Nanobody variants against a PemK/MazF family toxin

Target, a bacterial type II toxin-antitoxin system PemK/MazF family toxin: MGTVPVGWYPKRGEVYIVHLDKPRPAIVLSVDPINKFALDVCVVGITTVEHKKFSMRVPIKKGDGNLNLDCWAKCDQVTTLEKTLLRYPAIGVLSIHTLTKIEEQVKICLGFI

Starting nanobody: QWQLVESGGGLVQAGGSLRLSCTASGFSFSTFSVGWYRQTAGNEREWVALIFVSGSTRYADSVKGRFTISRDNAKNTVYLQMNSLKPEDTAVYYCTAARLFEEGVDVEEYWGQGTPVTVSS

Structure prediction before any mutation:
């Protein structure tokens, strides 16, 4: 992880490049108190591949979150990651509309609704 | 055969100016967000500036008002104009470009080799 400003933590709805085996985009979904104090955050990944027939994925329109293509949040794949894997700074912040859709779909995927 | 090449670094006195360039070959910058990071000896990389495909820009607090990032897609080049330089700006400056791959889950990301900047008091 590179140097970050004092007091920085990732915010809910921010999109980051995450350095795993390859760089990948991820959306921070954990609440800001967790994001501030915990070592890890909860994220969902992004894919540019549409899953046409059965979709646990929420579309993200090109430009939302500063993303360069139409893409989909993988709401069935909630993952925890160390904050140190997130590349500061966020590449964007999702619109509240898209973030709300993602939250609703994650609840469905996890059996809450 | 992609390549990012930074240039324009060097030695400058405090208060002076430099302009860094980052030129891409083998691919077009026009669909990439491009940024600058810097690294001092023994430390981790620090983000400096970012310019999006839209032309929107963001800056680290430590450089706001002094540095300006810009892009010229016709020349496949991104610039970092550094004014009012301070000794604390001494670092190796790296250019990076990123976008989503058209297929899959990966980010297409490139880094340059770095160009050193030394600011003397």
């Amino acid at each position: 992880m590179g140097t970050v400003p004092v007091g920085w933590y990732p915010k809910r709805g921010e999109v980051y490049i995450v350095h795993l085996d390859k760089p990948r985009p991820a959306i921070v979904l954990s609440v800001d108190p967790i994001n501030k104090f915990a070592l890890d955050v909860c994220v969902v990944g992004i894919t540019t591949v549409e899953h046409k027939k059965f979709s646990m994925r929420v579309p993200i329109k090109k430009g939302d979150g500063n993303l360069n293509l139409d893409c989909w949040a993988k709401c069935d794949q909630v993952t925890t990651l160390e904050k140190t894997l997130l590349r500061y700074p966020a590449i964007g912040v999702l619109s509240i509309h898209t973030l709300t859709k993602i939250e609703e779909q994650v609840k469905i995927c996890l059996g809450f609704i | 055969q992609w390549q990012l090449v930074e240039s324009g670094g060097g030695l400058v006195q405090a208060g002076g100016s430099l302009r860094l360039s980052c030129t891409a070959s083998g691919f077009s910058f026009s669909t990439f967000s491009v940024g600058w990071y810097r690294q001092t000896a023994g430390n981790e990389r620090e983000w400096v500036a970012l310019i999006f495909v839209s032309g929107s820009t963001r800056y680290a607090d430590s450089v706001k008002g002094r540095f300006t990032i810009s892009r010229d897609n016709a020349k496949n080049t991104v610039y970092l104009q550094m004014n009012s330089l301070k000794p604390e700006d001494t670092a190796v400056y790296y250019c990076t470009a990123a976008r989503l791959f058209e297929e899959g889950v990966d980010v297409e990301e490139y880094w340059g080799q770095g160009t050193p900047v030394t600011v003397s008091s």

The site combined target strand residues, including I17, P23 to P25, T47, K74 and I91, with loops at the N terminus, T48, N66 to L69 and R87 to A90. The starting nanobody met it through CDR3, F52 of CDR2, and framework residues Y37, E44, R45 and W47. Numbering is sequential along each chain and follows no antibody scheme.

All structures were modelled, and each mutation's effect on binding was assessed by computation rather than measured. Every design was made from the best design so far and compared with it.

The first mutation, E to D at position 102 in CDR3, was computed to be unfavorable. E102 had hydrogen-bonded through its backbone to target T48, whereas the variant could not be placed reliably on the toxin. Aspartate keeps the charge on a shorter side chain, so charge alone was apparently not enough.

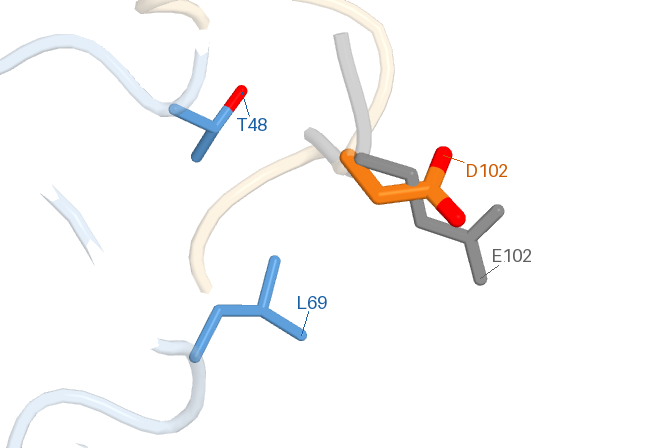
E to D at position 102, with the old side chain in gray, the new one in orange, and target T48 and L69 in blue. Each close-up shows one of several predicted models, with close polar atoms joined by dashes; only those that persist from model to model count as bonds in the text.

Changing R to Y at position 99 in CDR3 was predicted to be very harmful. R99 had only grazed target N68, yet with tyrosine no dependable model of the complex emerged. So slight a contact did not explain the size of the loss.

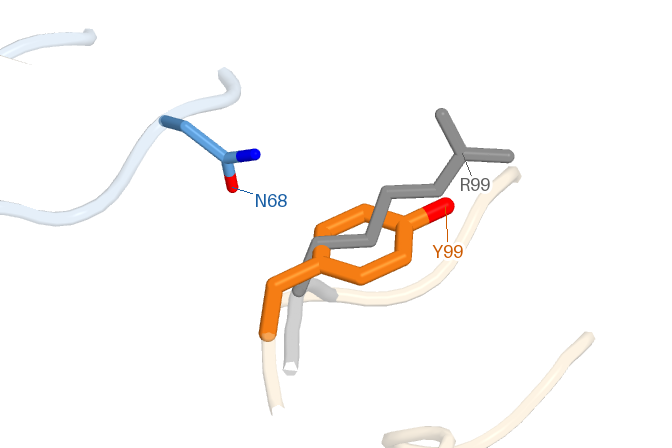
R to Y at position 99, beside target N68.

The design with G to M at position 104 was far inferior by the score. This CDR3 glycine had made backbone hydrogen bonds to target T47 and T48, and the variant's placement was uncertain. Having no side chain probably let the loop approach more closely than methionine would allow.

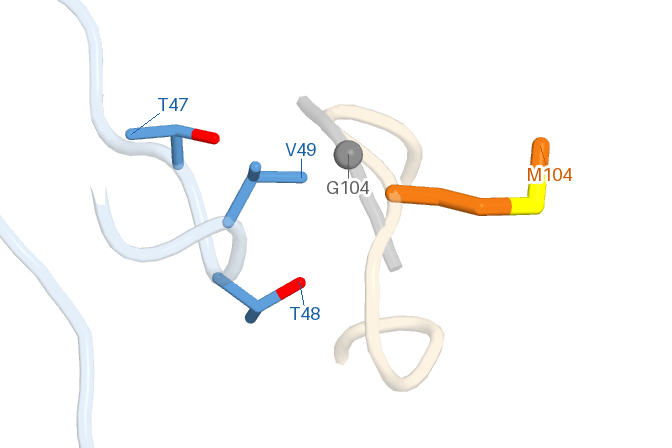
G to M at position 104, with target T47, T48 and V49.

V to L at position 105 in CDR3 was expected to reduce affinity sharply. Valine had rested against target R24 and T47, while leucine gave no trustworthy arrangement. A larger hydrophobic group may have fitted poorly among these polar neighbors.

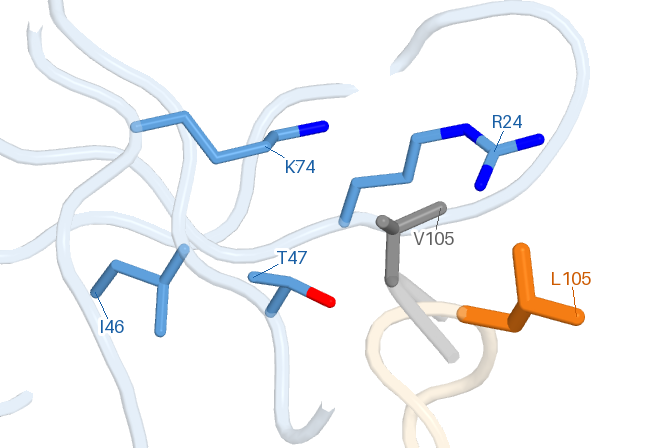
V to L at position 105, among target R24, I46, T47 and K74.

Further along CDR3, E to Y at position 109 was computed to be highly unfavorable. Glutamate had lain against target P23 and formed a salt bridge with target R87. The variant had no reliable bound structure, plausibly because a neutral ring could not replace that charge pair.

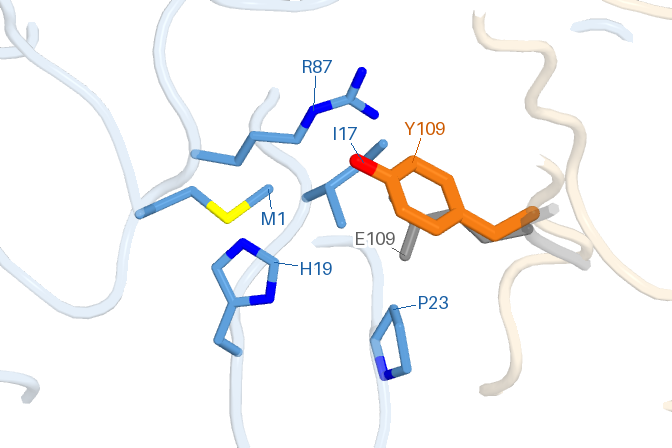
E to Y at position 109, with target I17, H19, P23 and R87.

In CDR1, S to T at position 28 was predicted to be strongly harmful. Serine had made no lasting contact with the toxin, but adding a methyl group left the binding mode unresolved. The contacts offered no explanation.

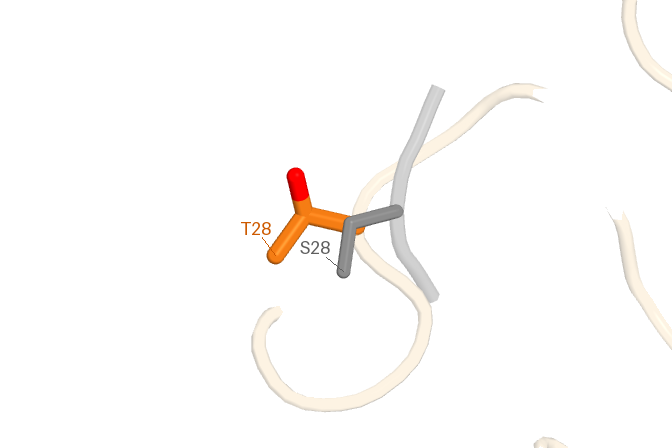
S to T at position 28, with no target residue near enough to draw.

R to Q at position 99 gave a design that was inferior by the score. Glutamine kept a polar side chain where arginine had brushed target N68, but dropped the charge. The complex was too uncertain for new contacts to be assigned.

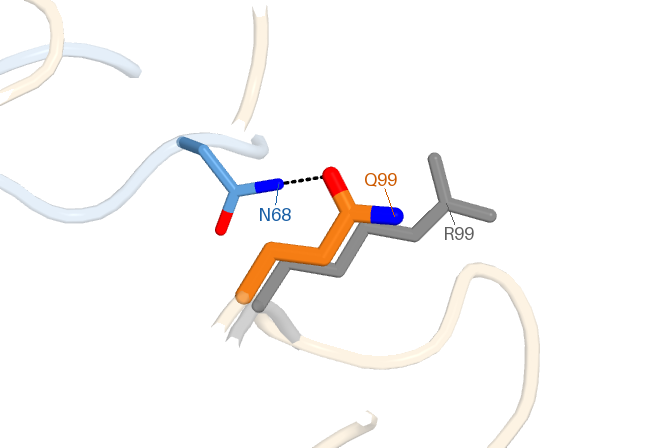
R to Q at position 99, next to target N68.

A large reduction in affinity was expected from L to Q at position 100 in CDR3. Leucine had nestled among target P25, T48, L67, N68, L69 and C71, with a backbone hydrogen bond to N68. The variant found no convincing fit, and its polar amide was probably ill suited to this largely hydrophobic patch.

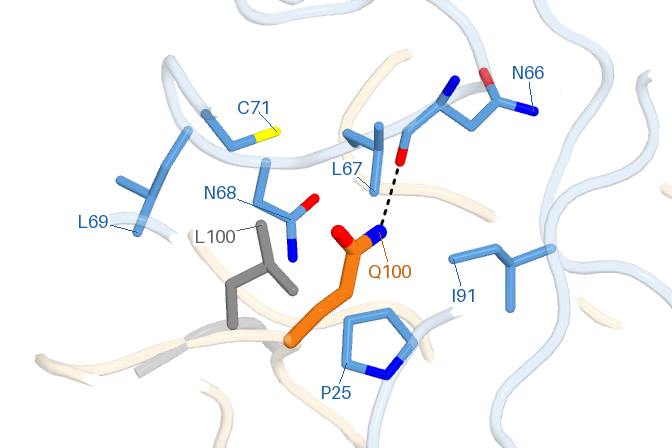
L to Q at position 100, with target P25, L67, N68, L69 and C71.

E to S at position 109 was predicted to be very harmful. Serine is short and uncharged, and where glutamate had reached target P23 and R87, no contacts could now be modelled reliably. Together with the tyrosine result, this suggested that the salt bridge mattered.

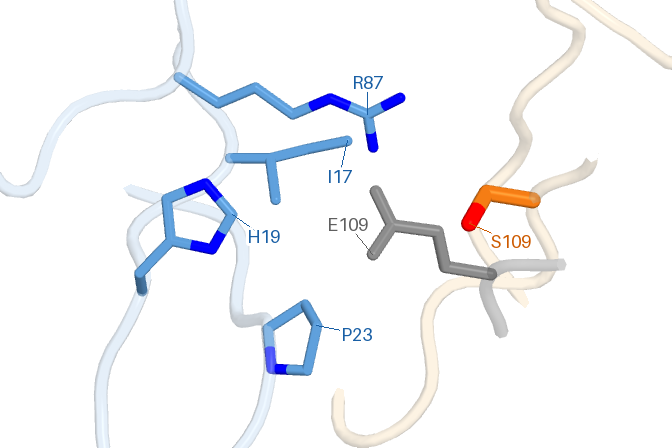
E to S at position 109, near target I17, H19, P23 and R87.

R to T at position 99 was computed to be strongly unfavorable, and the starting nanobody remained the best design so far. As with tyrosine and glutamine, the binder's placement became doubtful. Since arginine had scarcely met target N68, it may instead have supported the shape of CDR3, though the contacts could not establish this.

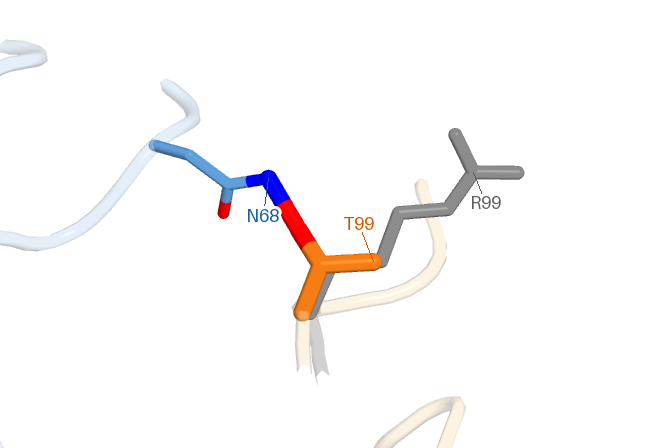
R to T at position 99, alongside target N68.

V to S at position 105 was predicted to be helpful and was carried forward. Valine had simply leaned on target R24 and T47, whereas serine hydrogen-bonded to target K74 and the backbone of target I46. A small polar residue seemed to suit this spot, engaging groups that neither valine nor leucine could satisfy.

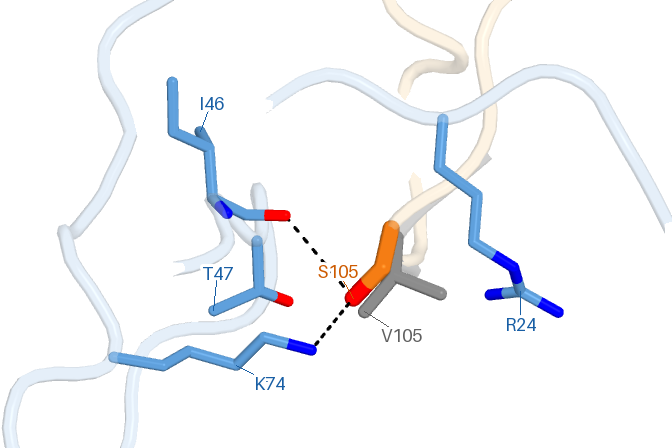
V to S at position 105, among target R24, I46, T47 and K74.

Adding A to Y at position 98 in CDR3 made the design superior by the score, and this mutation was also kept. Alanine had hardly reached target I17 and R87, while tyrosine packed against target I17 and I91. The ring probably covered hydrophobic surface that a methyl group had left open.

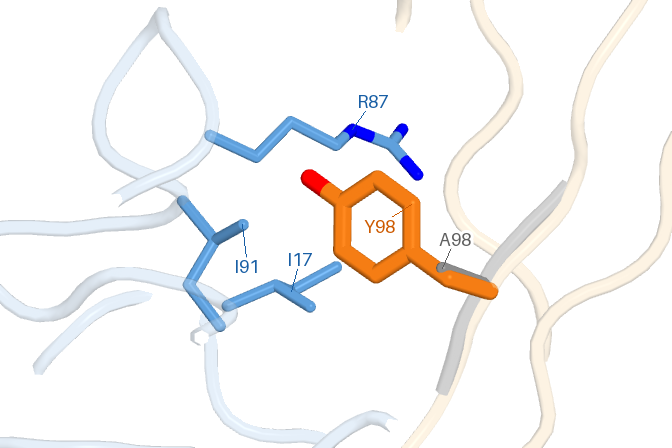
A to Y at position 98, with target I17, R87 and I91.

F to R at position 101 in CDR3 was expected to enhance affinity greatly, and it joined S105 and Y98 in the best design so far. Both residues made the same backbone hydrogen bond to target T48, so direct contacts did not explain the gain. Nearby, binder S105 exchanged its bond to target I46 for a backbone hydrogen bond to target R24. Binder D106 went from a salt bridge with target K22 to packing against it, and binder E102 lost its backbone bond to target T48. Arginine may have suited an exposed position better and let the loop settle differently.

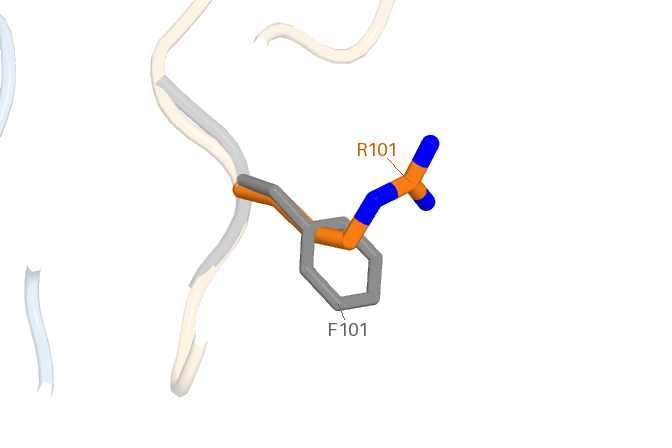
F to R at position 101, with no target residue close enough to show.

In CDR2, F to D at position 52 was predicted to be harmless but no improvement, and it was not kept. Phenylalanine had packed against target N66, which aspartate only skimmed, while binder R58 gained a hydrogen bond to the backbone of target I91. Either the ring contributed little or the new bond offset its loss.

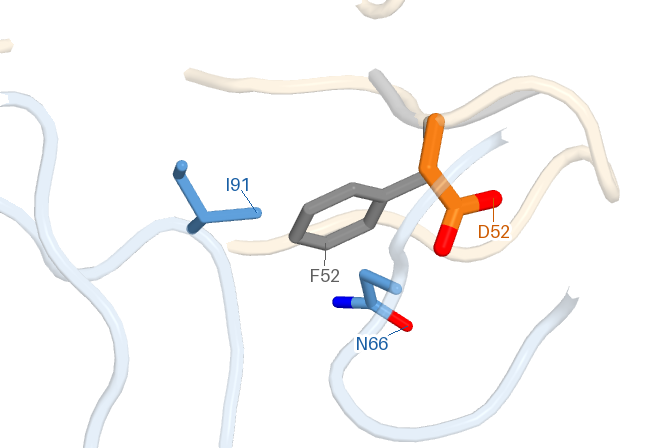
F to D at position 52, near target N66 and I91.

Y to H at position 98 left the design about level by the score, so tyrosine stayed. Histidine lay against target I17 and I91 just as tyrosine had, suggesting that a smaller ring could cover this patch adequately.

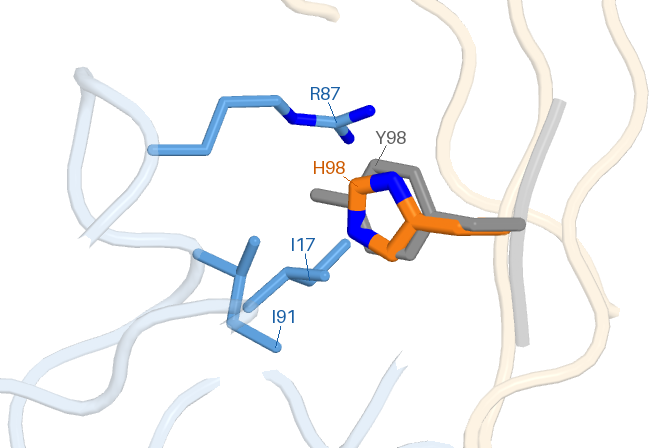
Y to H at position 98, with target I17, R87 and I91.

S to K at position 105 was computed to be unfavorable and was dropped. In the best design so far, serine had hydrogen-bonded to target T47 and K74 and, through its backbone, to target R24. Lysine still touched T47 but lost those bonds and brought its positive charge close to R24 and K74, which likely repelled it.

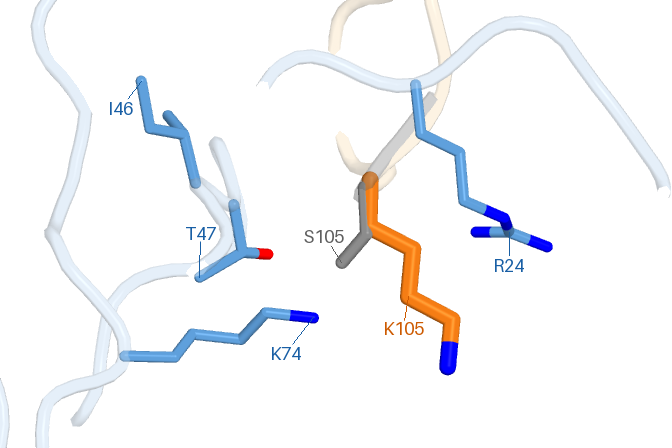
S to K at position 105, among target R24, I46, T47 and K74.

Little change in affinity was expected from Y to F at position 98, and tyrosine was retained. Phenylalanine preserved the packing with target I17 and I91. Elsewhere, binder F52 gained contact with I91, and binder Y37 lost its hydrogen bond to target R87. The hydroxyl of Y98 appeared dispensable.

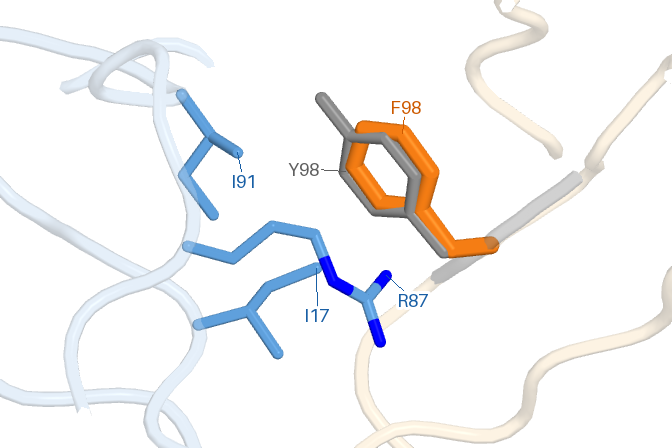
Y to F at position 98, beside target I17, R87 and I91.

L to N at position 100 was far inferior by the score and was not adopted. Asparagine kept the backbone hydrogen bond to target N68 but lost leucine's packing with target P25, T48, L67 and C71. A new contact between binder F52 and target I91 did not compensate. As with glutamine, the result pointed to a need for a hydrophobic side chain.

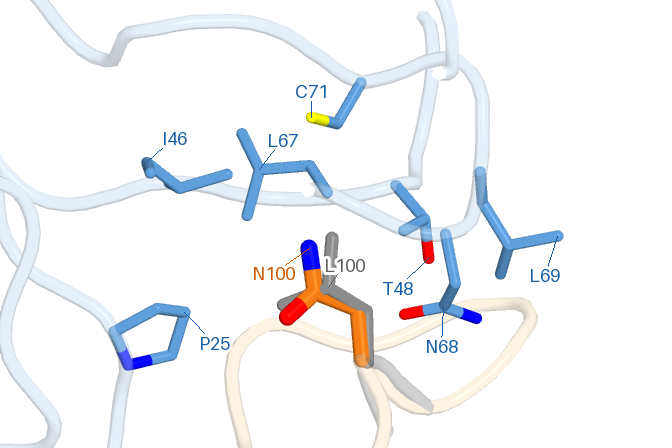
L to N at position 100, with target P25, T48, L67, N68 and C71.

The best design overall combined V to S at position 105, A to Y at position 98 and F to R at position 101. It was far superior to the start by the score, and its interface was predicted with confidence.

Final nanobody: QWQLVESGGGLVQAGGSLRLSCTASGFSFSTFSVGWYRQTAGNEREWVALIFVSGSTRYADSVKGRFTISRDNAKNTVYLQMNSLKPEDTAVYYCTAYRLREEGSDVEEYWGQGTPVTVSS

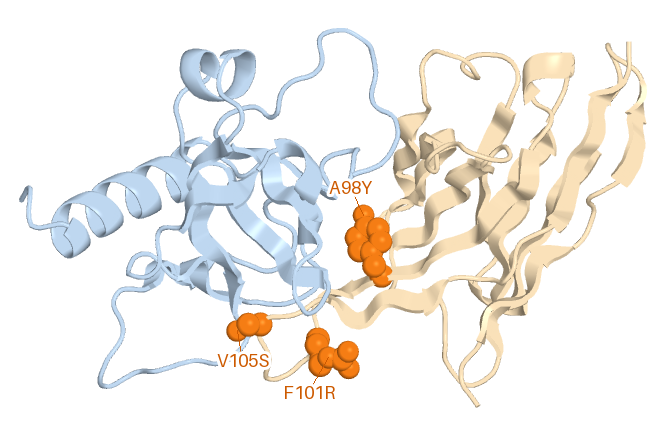
The final complex, with the target in pale blue, the binder in pale orange and the side chains that differ from the start as orange spheres.

For this target, the predictions favored a CDR3 that paired hydrophobic packing with close hydrogen bonding. That meant leucine at binder position 100 against target P25, L67 and C71, and a ring at 98 over target I17 and I91, where Y, H and F served about equally. They also favored glycine at 104 beside target T47 and T48, a small polar serine at 105 facing target K74, and glutamate at 109 opposite target R87. Arginine at 99 and 101, glutamate at 102 and serine at 28 were preferred for less evident reasons, while position 52 tolerated aspartate. Binder V107, lying along target P23 to P25, and framework Y37, E44, R45 and W47 also contributed to the modelled interface but were never varied. The predictions argued against polar amides at 100, bulk at 104, larger hydrophobic or positive residues at 105, and loss of the negative charge at 109.